Reading the interface of a minibinder against a bacterial acetyltransferase

Target, a GCN5-related N-acetyltransferase from Bacillota: MNLRDIKEGDAGQILELVKICGPYVAPYNVYAYWILENYYSSTCKVVEDLNRIIGYVSGMPSVDKGTLFIWQICVHNDYRGKGVATLLLDSLFKKAKEYMFEKIELSISESNYASQKLFKNYSEKNNLKIIEINRCVFGDITEIVYEISLT

Starting binder, 72 residues: MTYKQFNFLMQPLVAMFDVKGEITDEQAKELRKIADKKIAEAMEKNGDEIDDEQAAKLFEKIMKEIEEALKN

A model of the two together, with the target as the first chain:
């Protein structure tokens, strides 16, 4: 398994991975992933196996200075329980610190217990404070906004 | 995708240039206004949905205007 930044040409495989990682990771138009590979490459990571993208995380600066927002994370079902999500988060959190971000923010569906556990366990293991800072309602979906302090 | 989703991807764009040290905080503020204005105008004209072709054209328009704003 190989961890790297996303690069030109990855958009199609990333979209195909996102399409099968439902229900909590919504696929956008392929052009969205083209934007990531061309303009956000240093804060978006992939894990490859046998030249296939099997894990992906995207981060972008928030409107609040000093905050990196995690947009999406997904791991292929066949690769779950093998530490792929941890590799993605370790790389992204390291880059966030290199760029002098003070915080990471993300929103997670209230019903997405697996993702909530992932980030809470990751934060606890790395001695990072994680708190709920908001809840947002989008139709029938409630999103919990978490903040993870990097300092 | 919706124009809201497109804007979500575009809002941080100039902030990435700022984080990388390619522009100043002041420039980032001005460039964000350009992007916000263009997206708002497109949404008002076309409704809430944007397809890949529309997104590519709008992105190119925004990027050209940003590049012009950075020329001195």

The target's site combines a helical surface rich in aromatics (Tyr31, Trp34, Ile35, Tyr39, Tyr40), strand residues (Met60, Pro61, Phe69, Trp71) and bordering loops. The binder meets it mainly with helices 1 and 3. All structures and binding outcomes here are computed, and none has been measured. Each variant is built on and compared with the current lead, initially the starting binder.

1. What happens when the binder changes leucine 9 to glutamate in helix 1 and isoleucine 50 to valine in a loop? Prediction: affinity decreases sharply, with no reliable model of the complex. In the lead, Leu9 nestles among the target's Tyr28, Ala32, Met60 and Trp71, while Ile50 only grazes target Asn29. Burying a charge among those nonpolar groups is the likelier problem.

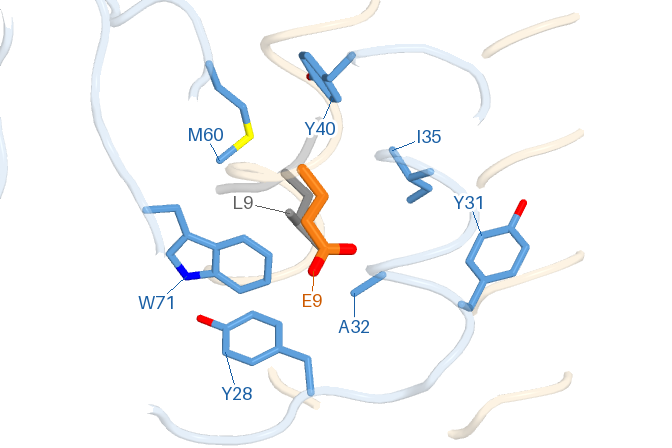
Leucine 9 to glutamate, laid onto the earlier pose near target Tyr28, Ala32, Met60 and Trp71, with the old side chain gray, the new one orange and target residues blue. Here and below, any dashes link polar atoms that lie close in one sampled model; the description keeps to bonds found in a majority of the models.

2. How does the binder fare with lysine 20 to serine and alanine 55 to glycine? Prediction: affinity is much lower, and the binding position is uncertain. Lys20 only brushes the target, but Ala55 rests against target Tyr31. Glycine removes that methyl group and may loosen helix 3, although the serine could also contribute.

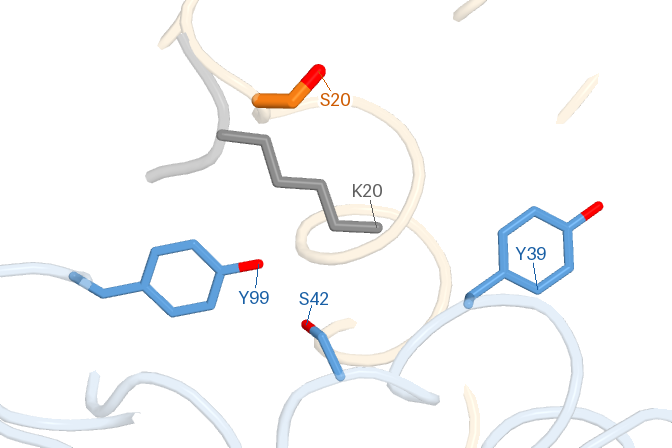
Lysine 20 to serine, laid onto the earlier pose beside target Tyr39, Ser42 and Tyr99.

3. What follows from alanine 15 to serine in helix 1, with isoleucine 66 to methionine in helix 3? Prediction: affinity increases, and this variant becomes the current lead. Ser15 keeps alanine's contact with target Pro61 and adds a hydrogen bond to the backbone of target Ser62. Elsewhere, binder Val19 reaches target Pro61, Arg32 meets target Val63, and Asp52 bonds to the target's Tyr31 backbone. Position 66 has no lasting target contact either way, so the small hydroxyl is the more plausible cause, though it is not tested alone.

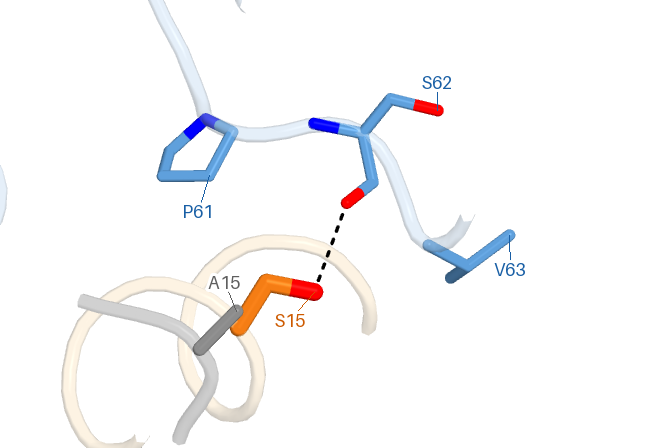
Alanine 15 to serine, with target Pro61, Ser62 and Val63.

4. What is the effect of leucine 13 to proline and methionine 16 to tryptophan, both in helix 1? Prediction: affinity decreases steeply, leaving no trustworthy pose. The lead's Leu13 lies against target Tyr39 and Tyr40, and its Met16 against target Tyr40, Thr43 and Pro61. A second proline directly after Pro12 could distort the helix, and a rigid indole may not fit where flexible methionine does.

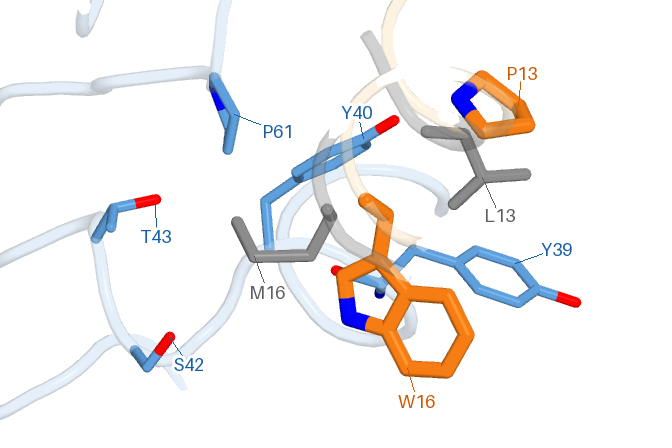
Methionine 16 to tryptophan and leucine 13 to proline, with target Tyr39, Tyr40, Thr43 and Pro61.

5. Where do glutamine 5 to phenylalanine and alanine 56 to leucine take the binder? Prediction: affinity is lower. Phe5 retains target Tyr28 and reaches Ala32 and Trp71, while Leu56 trades target Tyr31 for Trp34. However, binder Met1 loses its hold on target Asn29, and Leu9 leaves target Trp71. The larger side chains seem to gain contacts at their neighbours' expense.

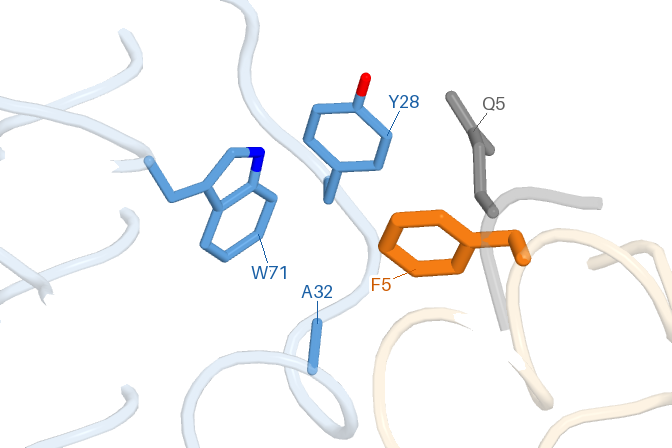
Glutamine 5 to phenylalanine, with target Tyr28, Ala32 and Trp71.

6. What comes of isoleucine 50 to lysine together with phenylalanine 59 to alanine? Prediction: a large decrease in affinity, with no dependable placement. In the lead, Ile50 makes a backbone hydrogen bond to target Asn29, and Phe59 spans target Tyr31, Trp34, Ile35 and Tyr39. Lysine could in principle keep a backbone bond, but alanine cannot cover that patch, so the missing ring is the stronger suspect.

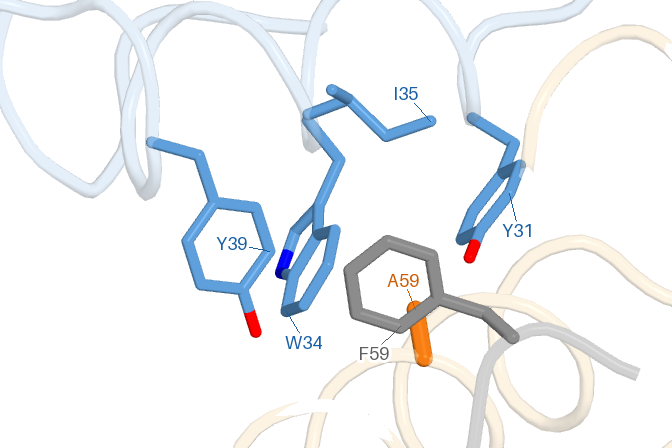
Phenylalanine 59 to alanine, with target Tyr31, Trp34, Ile35 and Tyr39.

7. How do lysine 20 to arginine and alanine 55 to glutamine compare with the current lead? Prediction: affinity decreases. Arg20, like lysine, only skims the target. Gln55 stays against target Tyr31 and gains a hydrogen bond to target Asn29, but the binder's Met1 and Ile50 lose their backbone bonds to that same residue. The new bond may simply displace better ones.

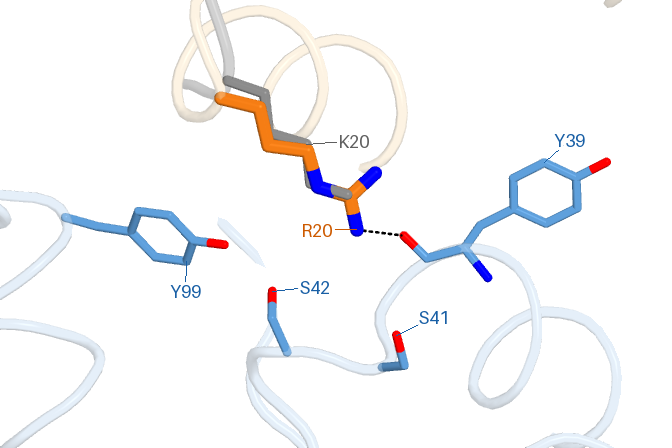
Lysine 20 to arginine, with target Tyr39, Ser42 and Tyr99.

8. What about aspartate 52 to asparagine and alanine 55 to leucine, both in helix 3? Prediction: affinity is far lower, and the complex cannot be modelled with confidence. Both original residues touch target Tyr31, and Asp52 also bonds to its backbone. Asparagine may be a weaker acceptor there, and leucine may crowd the ring. With glycine and glutamine also appearing in poorer variants, position 55 seems suited to alanine's size.

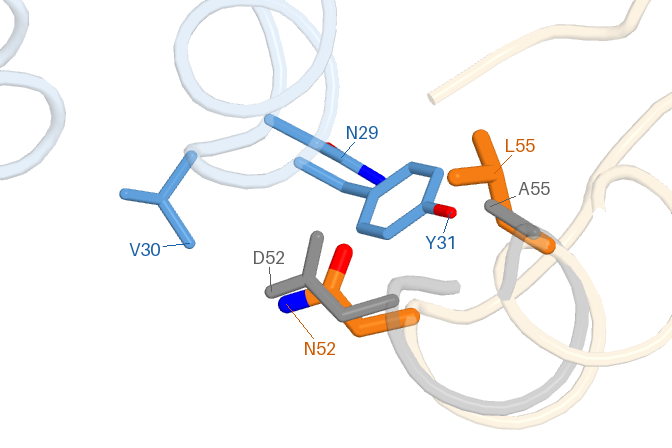
Aspartate 52 to asparagine and alanine 55 to leucine, laid onto the earlier pose near target Asn29, Val30 and Tyr31.

9. What results from leucine 9 to alanine, paired with arginine 32 to glutamine in helix 2? Prediction: affinity decreases greatly, and no credible pose emerges. The lead's Leu9 contacts target Ala32 and Trp71, and its Arg32 leans on target Val63. Alanine probably leaves a hollow in the interface, while the shorter glutamine may not reach the valine.

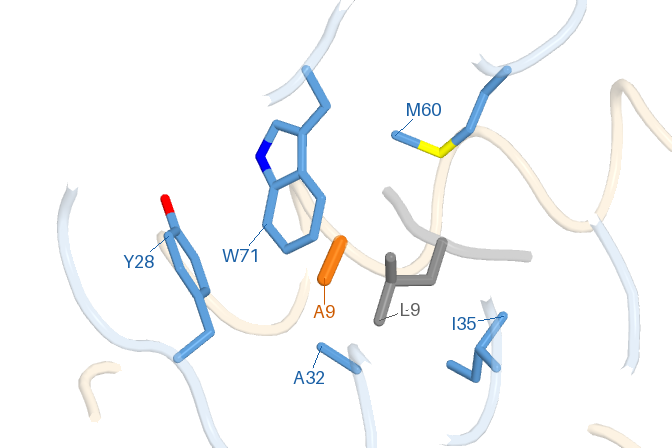
Leucine 9 to alanine, with target Tyr28, Ala32, Met60 and Trp71.

10. How does the binder respond to leucine 9 to phenylalanine and valine 19 to glutamate? Prediction: much lower affinity, again without a reliable pose. Phenylalanine keeps position 9 nonpolar but may be the wrong shape for the space beside target Ala32 and Trp71. Glutamate puts a charge where Val19 sits among target Pro61, Tyr99 and Phe101. Either could account for the loss.

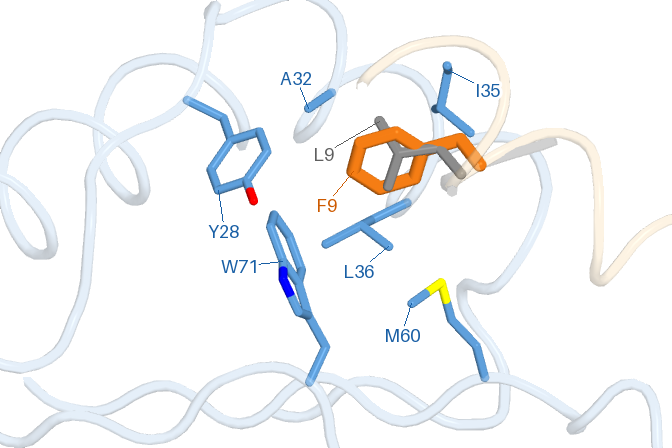
Leucine 9 to phenylalanine, with target Ala32, Ile35, Met60 and Trp71.

11. What happens with proline 12 to asparagine in helix 1 and glutamate 26 to lysine in helix 2? Prediction: affinity increases markedly, and this variant becomes the current lead. Asn12 keeps proline's contacts with target Tyr40 and Met60 but gives up Pro61, while position 26 has no persistent target contact before or after. Binder Met1 gains target Tyr28 and Ala32, and Gln5 hydrogen-bonds to target Tyr28, although binder Phe8 and Leu9 lose some contacts. Replacing proline restores a backbone NH, which may let helix 1 settle better, but the charge reversal could also help.

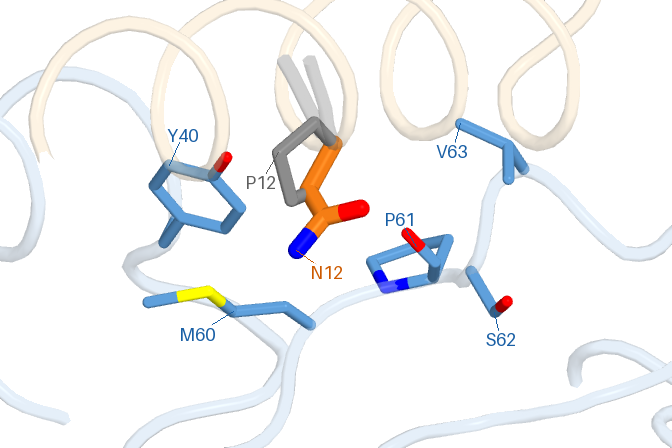
Proline 12 to asparagine, with target Tyr40, Met60 and Pro61.

12. What do methionine 1 to leucine and asparagine 12 to serine bring? Prediction: affinity is far lower. Ser12 adds hydrogen bonds to target Tyr40 and the Pro61 backbone. Leu1, however, lacks methionine's contact with target Ala32 and its backbone bond to target Asn29, and binder Val19 slips off target Pro61. The extra bonds apparently fail to offset a looser fit elsewhere.

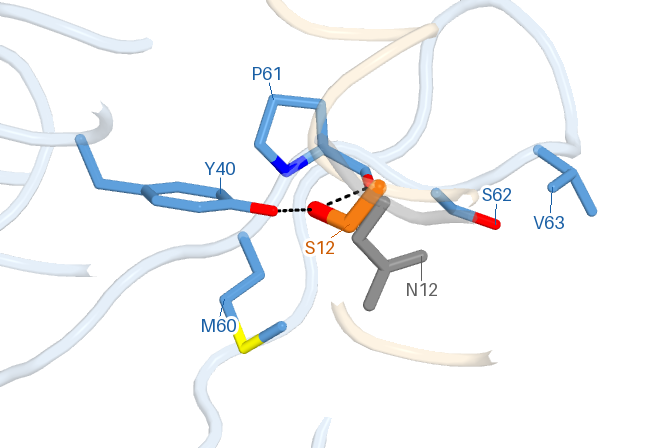
Asparagine 12 to serine, with target Tyr40, Met60 and Pro61.

13. How does asparagine 12 to phenylalanine fare alongside methionine 63 to isoleucine? Prediction: affinity decreases substantially. Phe12 keeps target Tyr40 and Met60 and extends to Pro61, Ser62, Val63 and Phe69, whereas Ile63 loses methionine's contact with target Tyr39. That loss may matter, or the ring may be strained; the contacts alone do not explain so large a drop.

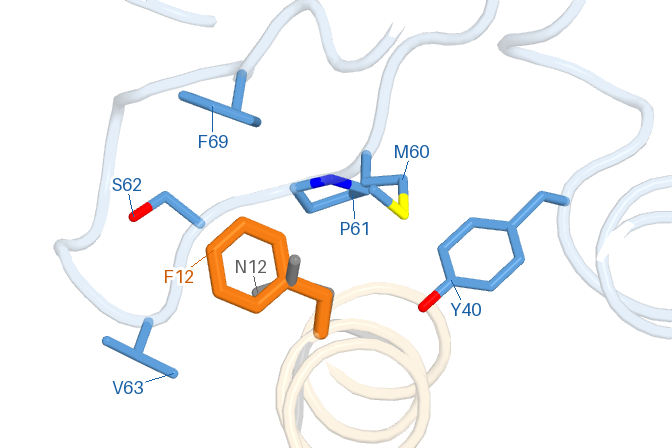
Asparagine 12 to phenylalanine, with target Tyr40, Met60, Pro61, Ser62, Val63 and Phe69.

14. What is the result of arginine 32 to isoleucine and alanine 56 to valine? Prediction: affinity is much lower. Ile32 scarcely reaches target Val63, which arginine lies against, while Val56 still touches target Tyr31. These modest contact changes leave the size of the loss unexplained, though both new residues are beta-branched and generally less comfortable in helices.

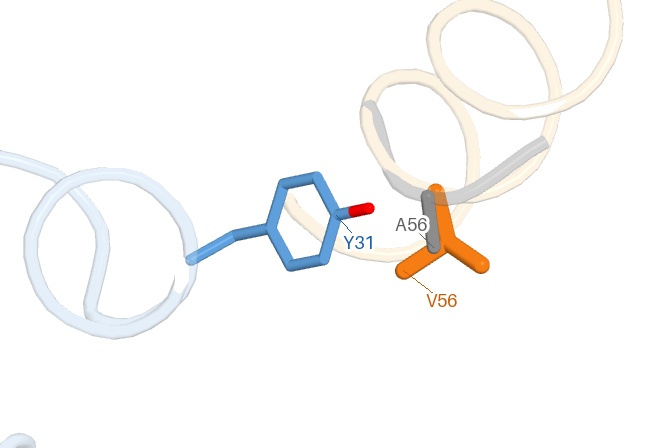
Alanine 56 to valine, beside target Tyr31.

15. What follows from methionine 1 to aspartate and methionine 16 to aspartate? Prediction: affinity decreases heavily, with no convincing placement on the target. The lead's Met1 lies along target Tyr28, Asn29 and Ala32, and its Met16 along target Tyr40, Thr43 and Pro61. Short, charged side chains probably cannot replace these long nonpolar ones and are costly to strip of water.

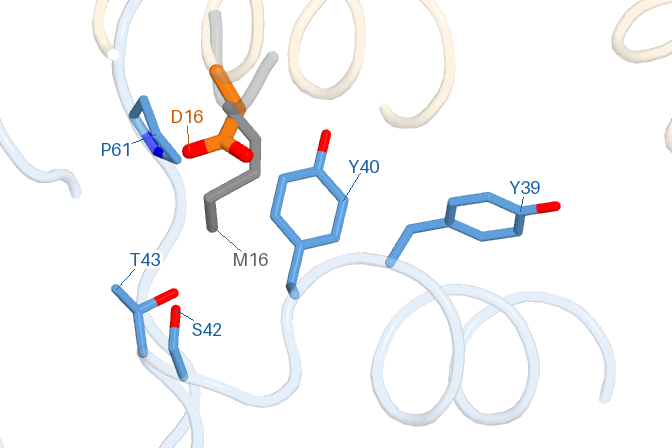
Methionine 16 to aspartate, with target Tyr40, Thr43 and Pro61.

16. Where do leucine 9 to threonine and phenylalanine 17 to valine leave the binder? Prediction: affinity is far lower, and the pose is unresolved. In the lead, Leu9 touches target Ala32 and Met60, and Phe17 touches target Tyr39; both replacements are shorter. Charged, small, aromatic and polar substitutes at position 9 now share this outcome, suggesting a preference for leucine's shape, though each comes with another substitution.

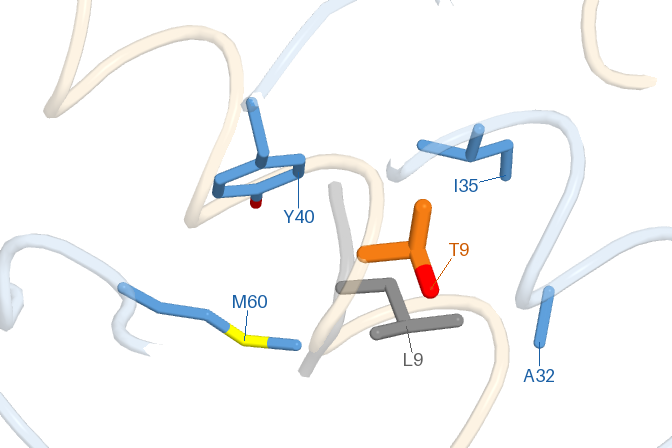
Leucine 9 to threonine, laid onto the earlier pose near target Ala32, Ile35, Tyr40 and Met60.

17. What is the effect of serine 15 to valine with phenylalanine 17 to glutamate? Prediction: a large decrease in affinity. Val15 touches target Pro61 and Val63 but cannot make serine's hydrogen bond to the Ser62 backbone. Glu17 loses target Tyr39, and binder Met16 comes away from target Tyr40. New contacts elsewhere do not appear to compensate.

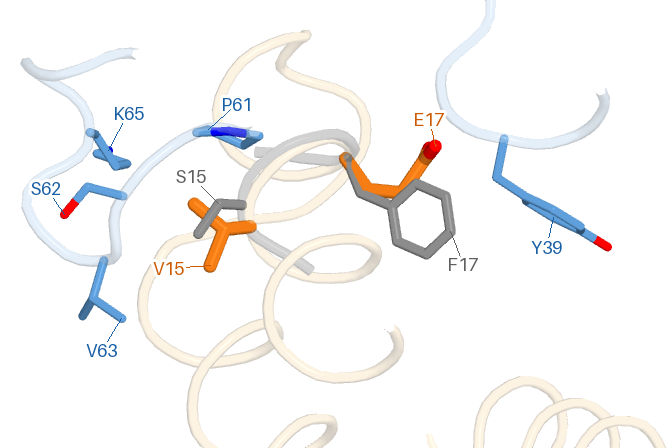
Serine 15 to valine and phenylalanine 17 to glutamate, with target Tyr39, Pro61, Ser62 and Val63.

18. How do methionine 16 to histidine and valine 19 to phenylalanine fare? Prediction: affinity is much lower. His16 bonds to the target's Tyr39 backbone but loses Thr43, while Phe19 has the same target partners as valine. Further along the binder, Gln5 loses its bond to target Tyr28 and Met1 leaves target Ala32, hinting that the rings shift helix 1.

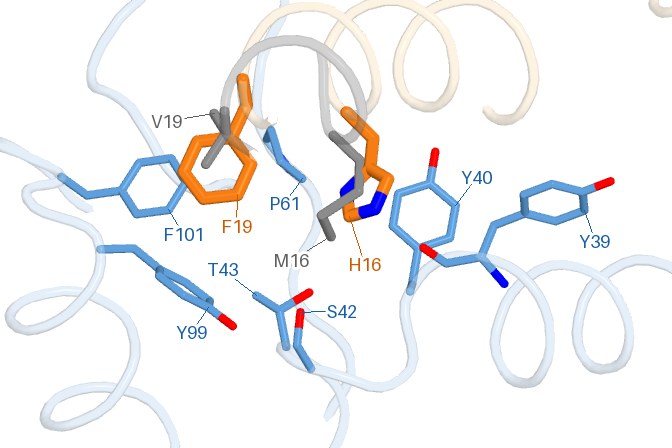
Methionine 16 to histidine and valine 19 to phenylalanine, with target Tyr39, Tyr40, Thr43, Pro61, Tyr99 and Phe101.

The best design overall is variant 11, with predicted affinity far higher than the starting binder's and a confidently modelled interface. It carries proline 12 to asparagine, alanine 15 to serine, glutamate 26 to lysine and isoleucine 66 to methionine.

Final binder: MTYKQFNFLMQNLVSMFDVKGEITDKQAKELRKIADKKIAEAMEKNGDEIDDEQAAKLFEKIMKEMEEALKN

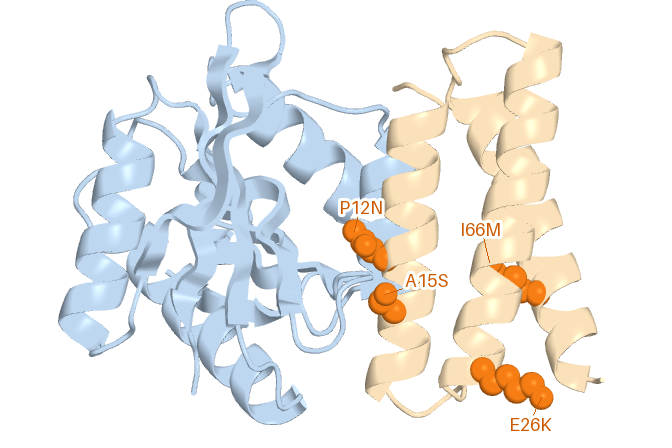
The whole final complex, with the target pale blue, the binder pale orange and side chains that differ from the start as orange spheres.

Since substitutions come in pairs, the preferences at single positions are inferences. Along helix 1, the predictions favor leucine at 9 against target Ala32 and Met60, leucine at 13 and phenylalanine at 17 against target Tyr39, flexible methionine at 16 beside target Tyr40, and compact valine at 19 near target Tyr99 and Phe101. Between these, they favor asparagine at 12 and a serine at 15 that bonds to the target's Ser62 backbone. Binder Met1 and Gln5 hold the target's Tyr28–Asn29 loop, and Arg32 reaches target Val63.

On helix 3, they favor aspartate at 52 and alanines at 55 and 56 around target Tyr31, phenylalanine at 59 across the aromatic patch, and methionine at 63 beside target Tyr39. They argue against charges at nonpolar contacts, prolines within helix 1, shrinking the hydrophobic anchors, and adding bulk or hydrogen bonds that disturb the fit of neighbouring residues.